The target is a plasmid stabilization system protein from Alphaproteobacteria: MIGRVRFTSQAEADLLDIWLHLAVHAGMDAADRLSRRIETACRRLGTWPELGPARREIAEDARGLVIERWIAFYRIDGADVQIVRVLDGSRDLTMLDWPAVTPPPVRR

The starting binder is an antibody Fv: VH: QVQLVQSGAEVKKPGASVKVSCKASGYTFTSYAIHWVRQAPGQGLEWMGYILTSNGFTKYNEKFKGKATMTSDTSASTAYMELSSLRSDDTAVYYCAREEQKGDLILFYWGQGTTVTVSS VL: DIVMTQSPSTLSASVGDRVTITCKASQSVGDEFAWYQQKPGKAPKLLISDATSLQSGVPSRFSGSGSGTEFTLTISSLQPDDFATYFCQQYFTPPMTFGQGTKLEIK

Predicted structure:
Amino acid sequence: MIGRVRFTSQAEADLLDIWLHLAVHAGMDAADRLSRRIETACRRLGTWPELGPARREIAEDARGLVIERWIAFYRIDGADVQIVRVLDGSRDLTMLDWPAVTPPPVRR
Amino acid sequence: QVQLVQSGAEVKKPGASVKVSCKASGYTFTSYAIHWVRQAPGQGLEWMGYILTSNGFTKYNEKFKGKATMTSDTSASTAYMELSSLRSDDTAVYYCAREEQKGDLILFYWGQGTTVTVSS
Amino acid sequence: DIVMTQSPSTLSASVGDRVTITCKASQSVGDEFAWYQQKPGKAPKLLISDATSLQSGVPSRFSGSGSGTEFTLTISSLQPDDFATYFCQQYFTPPMTFGQGTKLEIK
């Protein structure tokens, strides 16, 4: 019934980078609230895996869940969901690497 | 200003079908999901499902699979819900609702409701 | 499906009273939980999302508390505009489910 939501090491690094950036510009309380909001939204994908629309321009299995100005890029893996990246939605995404369904290669 | 305006009340006989419309304005229609919720007379609320208006993906409450069909027309900024093979226990008010923020599942904007009455 | 059970089903109260409505979920829904107000002939109005977050424009006499399986809506000093039916809702897992409602009536 409830699938696991797993973050890739790159997605975890993305979240830390977002946290650090916001902590510098708006303080640690604001950064913590944003991190909690992103994590909560991503956790919903365990029970609502189709919430993010397909993003076939990135990859056939790619989906994107928008959280404020950020997008969590993910895929459905059986009953589970893998969060691949969490990126600023204003960024040019045409060069985003998308790892294979098996354990992903190191991003270049 | 976000607004959802639904079609008018319907009176139907058992076995007929009905298509309720929900016209959206004040925002980019394809950016937000539309949910459908029903309320039978004197009863609570039941979630029927949603449609992702960007690509037409639908998620139904299992209870309403085969009864309800949700569609949308992006050129008209309108969502539709069709009920088939109507029975007297389909008598209810049917609401469309939009999420507050994209993907948050929080039903903040509501249509005024459409009463469907099924009587023999 | 997650069953949401409200208590009481009907509540009679006077203007100025403190009023508490409880909602129990049949399994944990974390904080993915909302309260709605509905007046006759009108669509539901969202009061509280994420269990405790008061929606913009909702009077501060309304508050929500709880997490997991047990949630409470409190109206600290009841006003004439507050006589309505109240529904709880979970959006943790599909299908979304609502409580049966609590009708708040003037005494």

The site on the target comprises R37, R43, R44 and T47 in helices, R63, L65 and V66 in strands, and I2, W48, E50, L51, P53 and A54 in loops. Residues are numbered sequentially along each chain, not by an antibody scheme. All structures and binding effects described here come from computation, and none has been measured in an experiment.

Step 1. What happens when the starting design takes heavy-chain F to Q at position 57 and light-chain T to S at position 93?

Result: The pair is predicted to improve binding greatly and becomes the current lead. The starting design could not be placed reliably on the target. Now heavy-chain Q57, in CDR-H2, hydrogen bonds to the backbone of target A54, and light-chain S93, in CDR-L3, rests against target T47. Either substitution, or both, could be responsible.

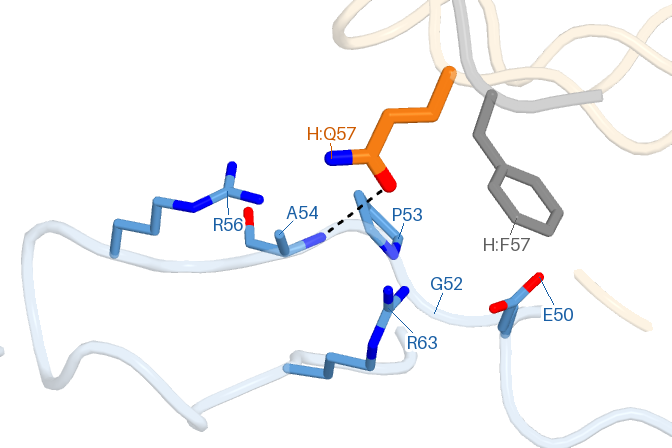
Heavy-chain F to Q at position 57 near target P53, A54 and R63, with the old side chain gray, the new one orange and target residues blue. Only one of the repeated predictions is pictured each time, with dashes for its possible hydrogen bonds; the discussion ignores those that don't recur across predictions.

Step 2. How does the lead respond to light-chain E to N at position 32 and P to V at position 94?

Result: The variant underperforms badly in silico. In the lead, light-chain E32 forms a salt bridge with target R44, and light-chain P94 lies against target W48. The variant has no dependable pose to inspect, but removing a charge and a loop-stiffening proline could each plausibly hurt.

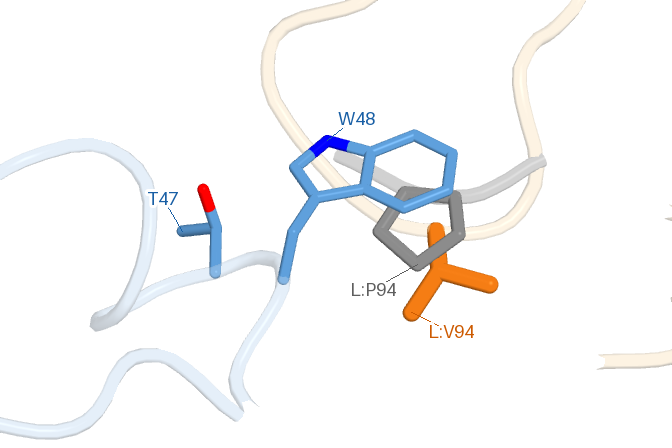
Light-chain P to V at position 94, beside target T47 and W48.

Step 3. What about heavy-chain K to I at position 102 with light-chain S to D at position 93?

Result: The calculation disfavors this pair. Heavy-chain I102 meets target V66 just as the lysine does, whereas light-chain D93 only grazes target T47 and W48. A carboxylate may suit this uncharged patch less well than serine.

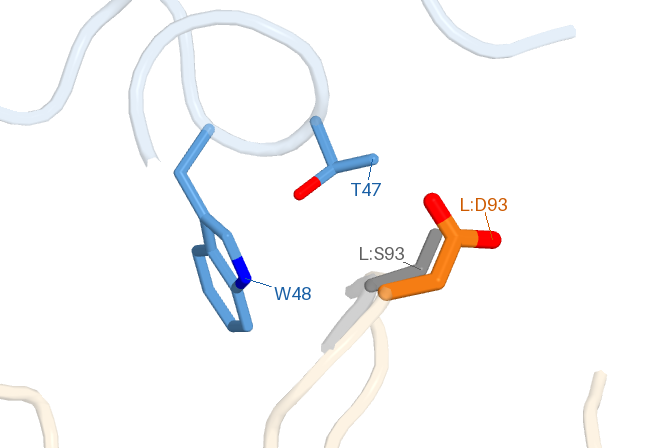
Light-chain S to D at position 93, near target T47 and W48.

Step 4. What follows from heavy-chain Y to R at position 50 and D to T at position 104, plus light-chain S to G at position 93?

Result: Together they are predicted to impair binding. Heavy-chain R50 trades the tyrosine's packing against target W48 and L51 for a hydrogen bond to the backbone of target E50. Light-chain G93 loosens the contact with target T47, and heavy-chain position 104 stays marginal. Target R44 gains packing from light-chain E32 and a salt bridge from light-chain D50, apparently too little to compensate.

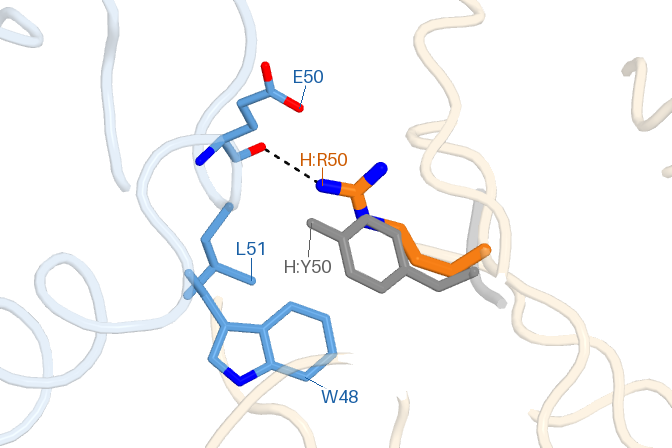
Heavy-chain Y to R at position 50, with target W48, E50 and L51.

Step 5. How do light-chain D to Y at position 50 and M to V at position 96 fare?

Result: They are strongly disfavored by the calculation. Light-chain Y50, in CDR-L2, hydrogen bonds to target R44, which the aspartate only brushes, and light-chain V96 still contacts target W48. These contacts do not explain the drop, though lost negative charge or valine's shorter reach might.

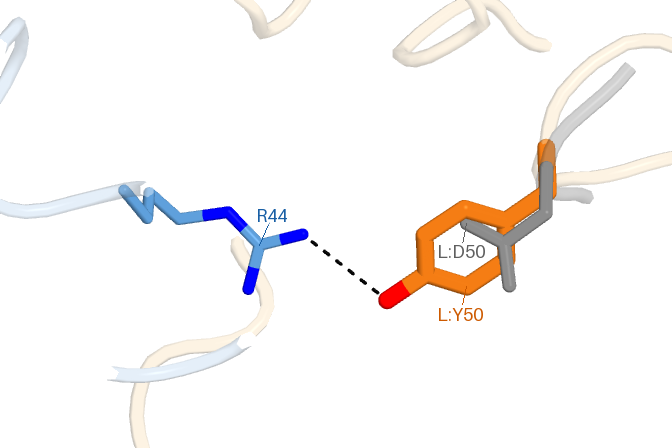
Light-chain D to Y at position 50, next to target R44.

Step 6. What is the effect of heavy-chain L to G at position 52 and I to L at position 106?

Result: These substitutions are predicted to diminish binding. Glycine cannot replace the packing of heavy-chain L52 against target P53. Heavy-chain position 106 loses its faint contact with target R44, and heavy-chain Q101 loses a hydrogen bond to target R37. Uncovering the target's proline ring is one likely cost.

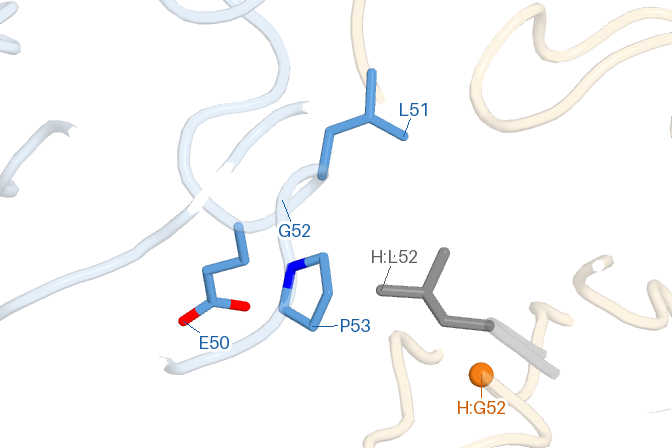
Heavy-chain L to G at position 52, alongside target L51, G52 and P53.

Step 7. What comes of heavy-chain Q to F at position 57 with G to N at position 103?

Result: This design underperforms the current lead in silico. Heavy-chain F57 leans on target E50 instead of hydrogen bonding to target A54. Heavy-chain N103 reaches target L51 and L65, but heavy-chain Y50 loses its own packing with L51, so the new contacts seem to come at the expense of existing ones.

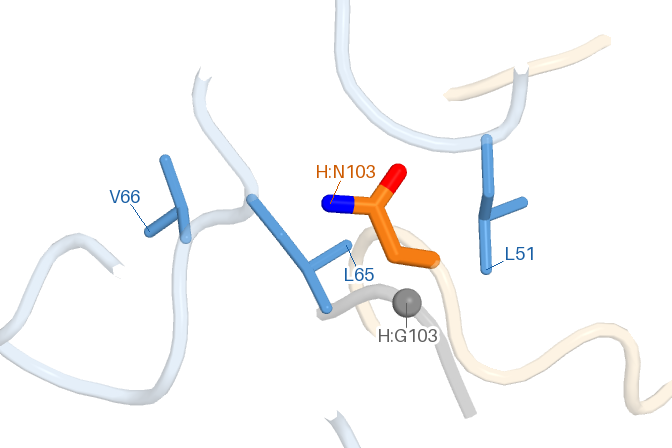
Heavy-chain G to N at position 103, with target L51, L65 and V66.

Step 8. How do heavy-chain N to L at position 55 and D to E at position 104 compare with the lead?

Result: The combination is disfavored by the calculation. Heavy-chain L55 remains at the fringe near target P53 and A54. Heavy-chain E104 gains a salt bridge with target R37, and heavy-chain Y50 a hydrogen bond to the backbone of target E50. The contacts leave the decline unexplained, although a poorly buried leucine may contribute.

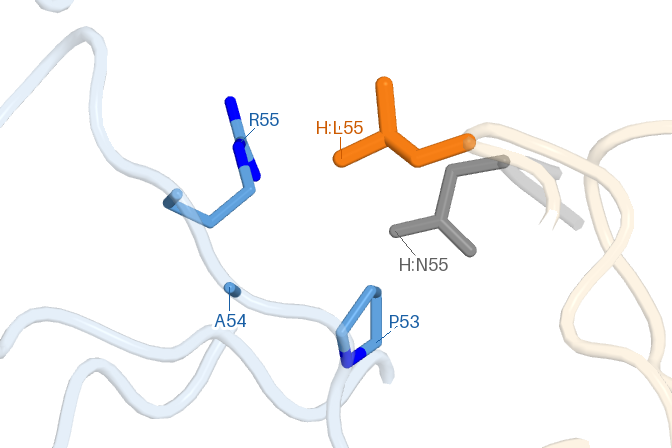
Heavy-chain N to L at position 55, near target P53, A54 and R55.

Step 9. What if the heavy chain takes Q to F at position 57, K to I at position 102 and L to Q at position 105?

Result: The trio is predicted to impair binding severely, and no reliable pose emerges. Phenylalanine cannot make the side-chain hydrogen bond to target A54, and glutamine replaces heavy-chain L105, which covers target W48 and L51 in the lead. A polar amide probably suits that hydrophobic patch poorly, but its effect is not isolated.

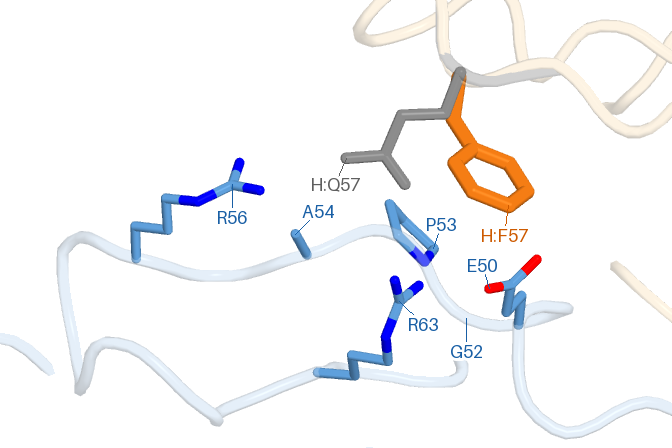
Heavy-chain Q to F at position 57, overlaid on the lead's pose near target E50, A54 and R63.

Step 10. Where do heavy-chain L to T at position 52 and E to N at position 99, with light-chain M to A at position 96, leave the design?

Result: It underperforms by a wide margin in silico, and its placement becomes uncertain. In the lead, heavy-chain L52 sits against target P53 and light-chain M96 against target W48, while heavy-chain E99 has no consistent partner on the target. Shrinking the two hydrophobic side chains is the likelier cause.

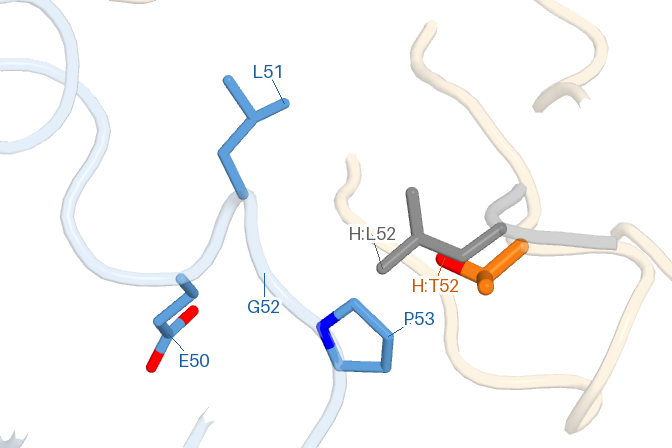
Heavy-chain L to T at position 52, superimposed on the lead's pose beside target L51 and P53.

Step 11. What does heavy-chain Q to I at position 57 do alone?

Result: It is predicted to diminish binding sharply. The glutamine hydrogen bonds to target A54, whereas the isoleucine variant finds no trustworthy pose. Together with the phenylalanine variants, this suggests that a polar side chain belongs beside this stretch of target backbone.

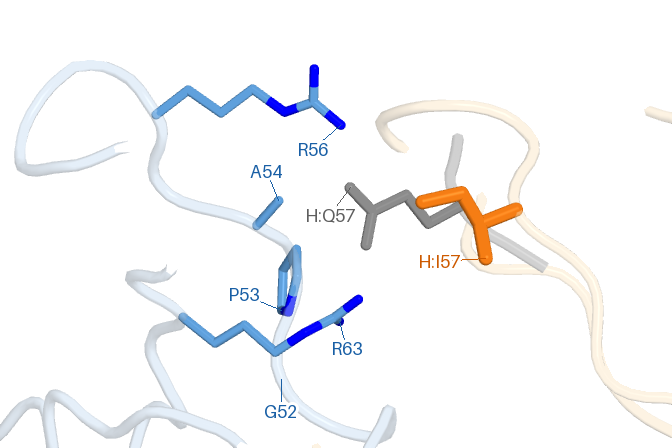
Heavy-chain Q to I at position 57, with target P53, A54 and R63.

Step 12. And heavy-chain K to P at position 102 alone?

Result: This substitution is predicted to boost binding, and the variant becomes the current lead. Heavy-chain P102 touches target V66 more lightly than the lysine did, so that contact does not account for the gain. Proline may instead hold CDR-H3 in a suitable shape by restricting its backbone, which the isoleucine tried earlier would do less.

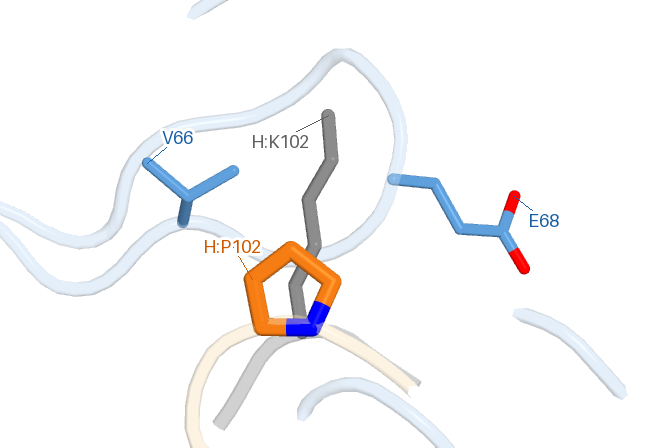
Heavy-chain K to P at position 102, near target V66 and E68.

Step 13. How does heavy-chain G to D at position 103 fare alongside light-chain E to D at position 32 and M to A at position 96?

Result: The calculation disfavors the set. Heavy-chain D103 meets target L51 and L65 but gives up the glycine's backbone hydrogen bond to target R44. Light-chain A96 scarcely reaches target W48, and heavy-chain Q57 loses packing with target A54. These losses seem to outweigh salt bridges from light-chain D32 to target R43 and R44, and from light-chain D50 to the latter.

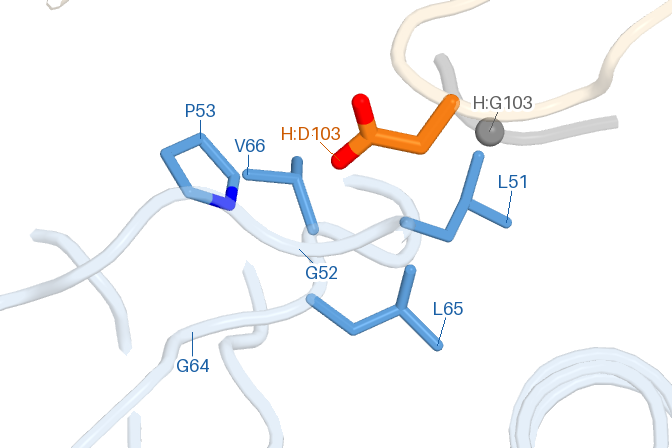
Heavy-chain G to D at position 103, beside target L51, L65 and V66.

Step 14. What results from heavy-chain N to D at position 55 and Q to D at position 57, with light-chain E to D at position 32?

Result: The variant outperforms the current lead in silico and replaces it. Light-chain D32 pairs with both target R43 and R44, where glutamate engaged only R44. That arginine also gains a salt bridge from light-chain D50 and a hydrogen bond from the backbone of heavy-chain D104. Heavy-chain D55 stays peripheral, and heavy-chain D57 gives up the bond to target A54 for a glancing contact with target R63, so that bond appears dispensable. Extra negative charge may complement this arginine-rich surface, but no single substitution can be credited.

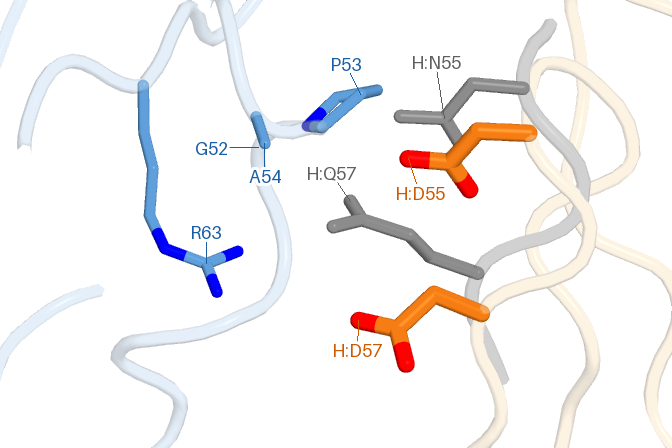
Heavy-chain Q to D at position 57 and N to D at position 55, with target P53, A54 and R63.

Step 15. What happens with light-chain D to Q at position 50 and P to F at position 94?

Result: The pair is predicted to impair binding greatly. Neutral light-chain Q50 cannot keep the salt bridge to target R44, which also loses its hydrogen bond with heavy-chain D104. Light-chain F94 still lies against target W48. The disrupted arginine contacts are a plausible cause, though losing the proline may matter too.

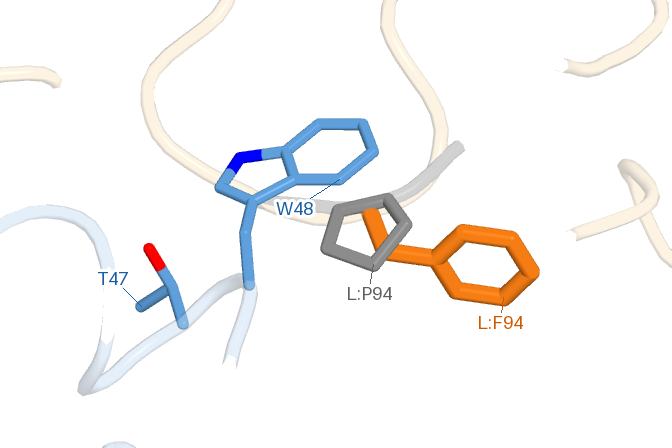
Light-chain P to F at position 94, next to target T47 and W48.

Step 16. How do heavy-chain Y to F at position 50 and light-chain F to P at position 92 perform?

Result: They are heavily disfavored by the calculation. Light-chain P92 retains the backbone hydrogen bonds to target T47 and W48 but lacks the phenylalanine's packing against target I2 and T47, and light-chain S93 also loses its hold on that threonine. Heavy-chain F50 keeps the contacts with target W48 and L51, and heavy-chain K59 even gains a salt bridge to target E50. The losses thus point toward the light-chain substitution, without proving it.

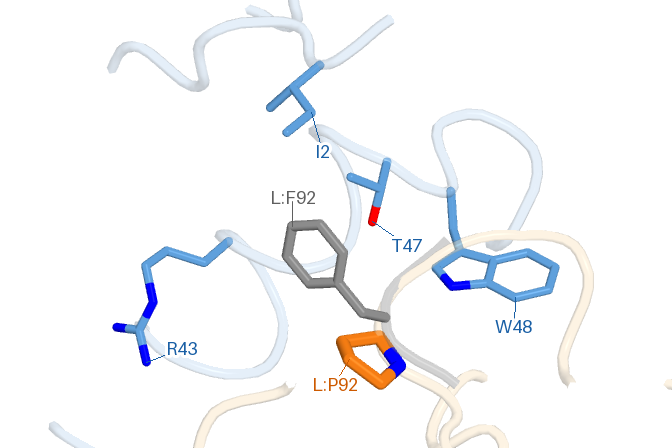
Light-chain F to P at position 92, among target I2, R43, T47 and W48.

Step 17. What about heavy-chain E to N at position 99 with Q to Y at position 101?

Result: Predicted binding is essentially unchanged, and the current lead stays. Heavy-chain position 99 has no lasting target contact either way. Heavy-chain Y101 meets target R37 more loosely than glutamine does, and heavy-chain D104 loses its backbone bond to target R44, suggesting some tolerance in these contacts.

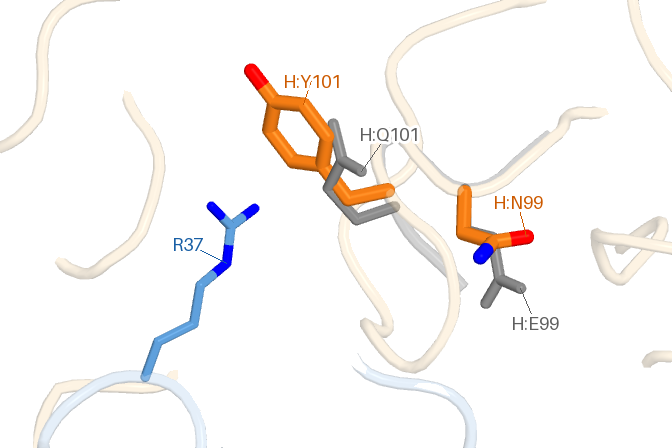
Heavy-chain Q to Y at position 101 and E to N at position 99, with target R37.

The best design overall comes from step 14 and far outperforms the start in silico. It carries heavy-chain D55, D57 and P102 with light-chain D32 and S93.

Its sequence is: VH: QVQLVQSGAEVKKPGASVKVSCKASGYTFTSYAIHWVRQAPGQGLEWMGYILTSDGDTKYNEKFKGKATMTSDTSASTAYMELSSLRSDDTAVYYCAREEQPGDLILFYWGQGTTVTVSS VL: DIVMTQSPSTLSASVGDRVTITCKASQSVGDDFAWYQQKPGKAPKLLISDATSLQSGVPSRFSGSGSGTEFTLTISSLQPDDFATYFCQQYFSPPMTFGQGTKLEIK

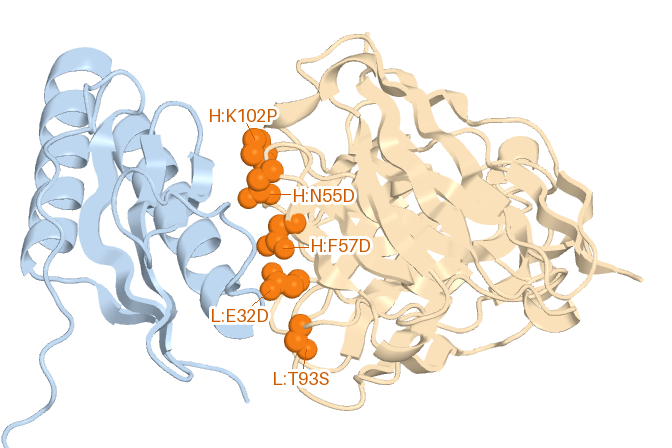
The final complex, with the target pale blue, the binder pale orange and side chains that differ from the start as orange spheres.

The predictions favor a binder that surrounds target W48 and L51 with hydrophobic side chains. Heavy-chain Y50 and L105 contact both, while heavy-chain W47 and light-chain P94 and M96 add to the cover on the tryptophan. Nearby, heavy-chain L52 meets target P53, aromatic light-chain F92 spans target I2 and T47, and small light-chain S93 rests on the same threonine. The backbones of light-chain Y91 and F92 supply hydrogen bonds.

Around this core, they favor aspartates at light-chain positions 32 and 50, facing the target's R43 and R44 pair, a polar or acidic residue at heavy-chain position 57, and proline at heavy-chain position 102. They argue against hydrophobic residues at heavy-chain position 57. With less certainty, because the substitutions came in groups, they also argue against neutralizing the light-chain acids, replacing heavy-chain G103, and making core residues smaller or more polar, even in exchange for an extra hydrogen bond or salt bridge.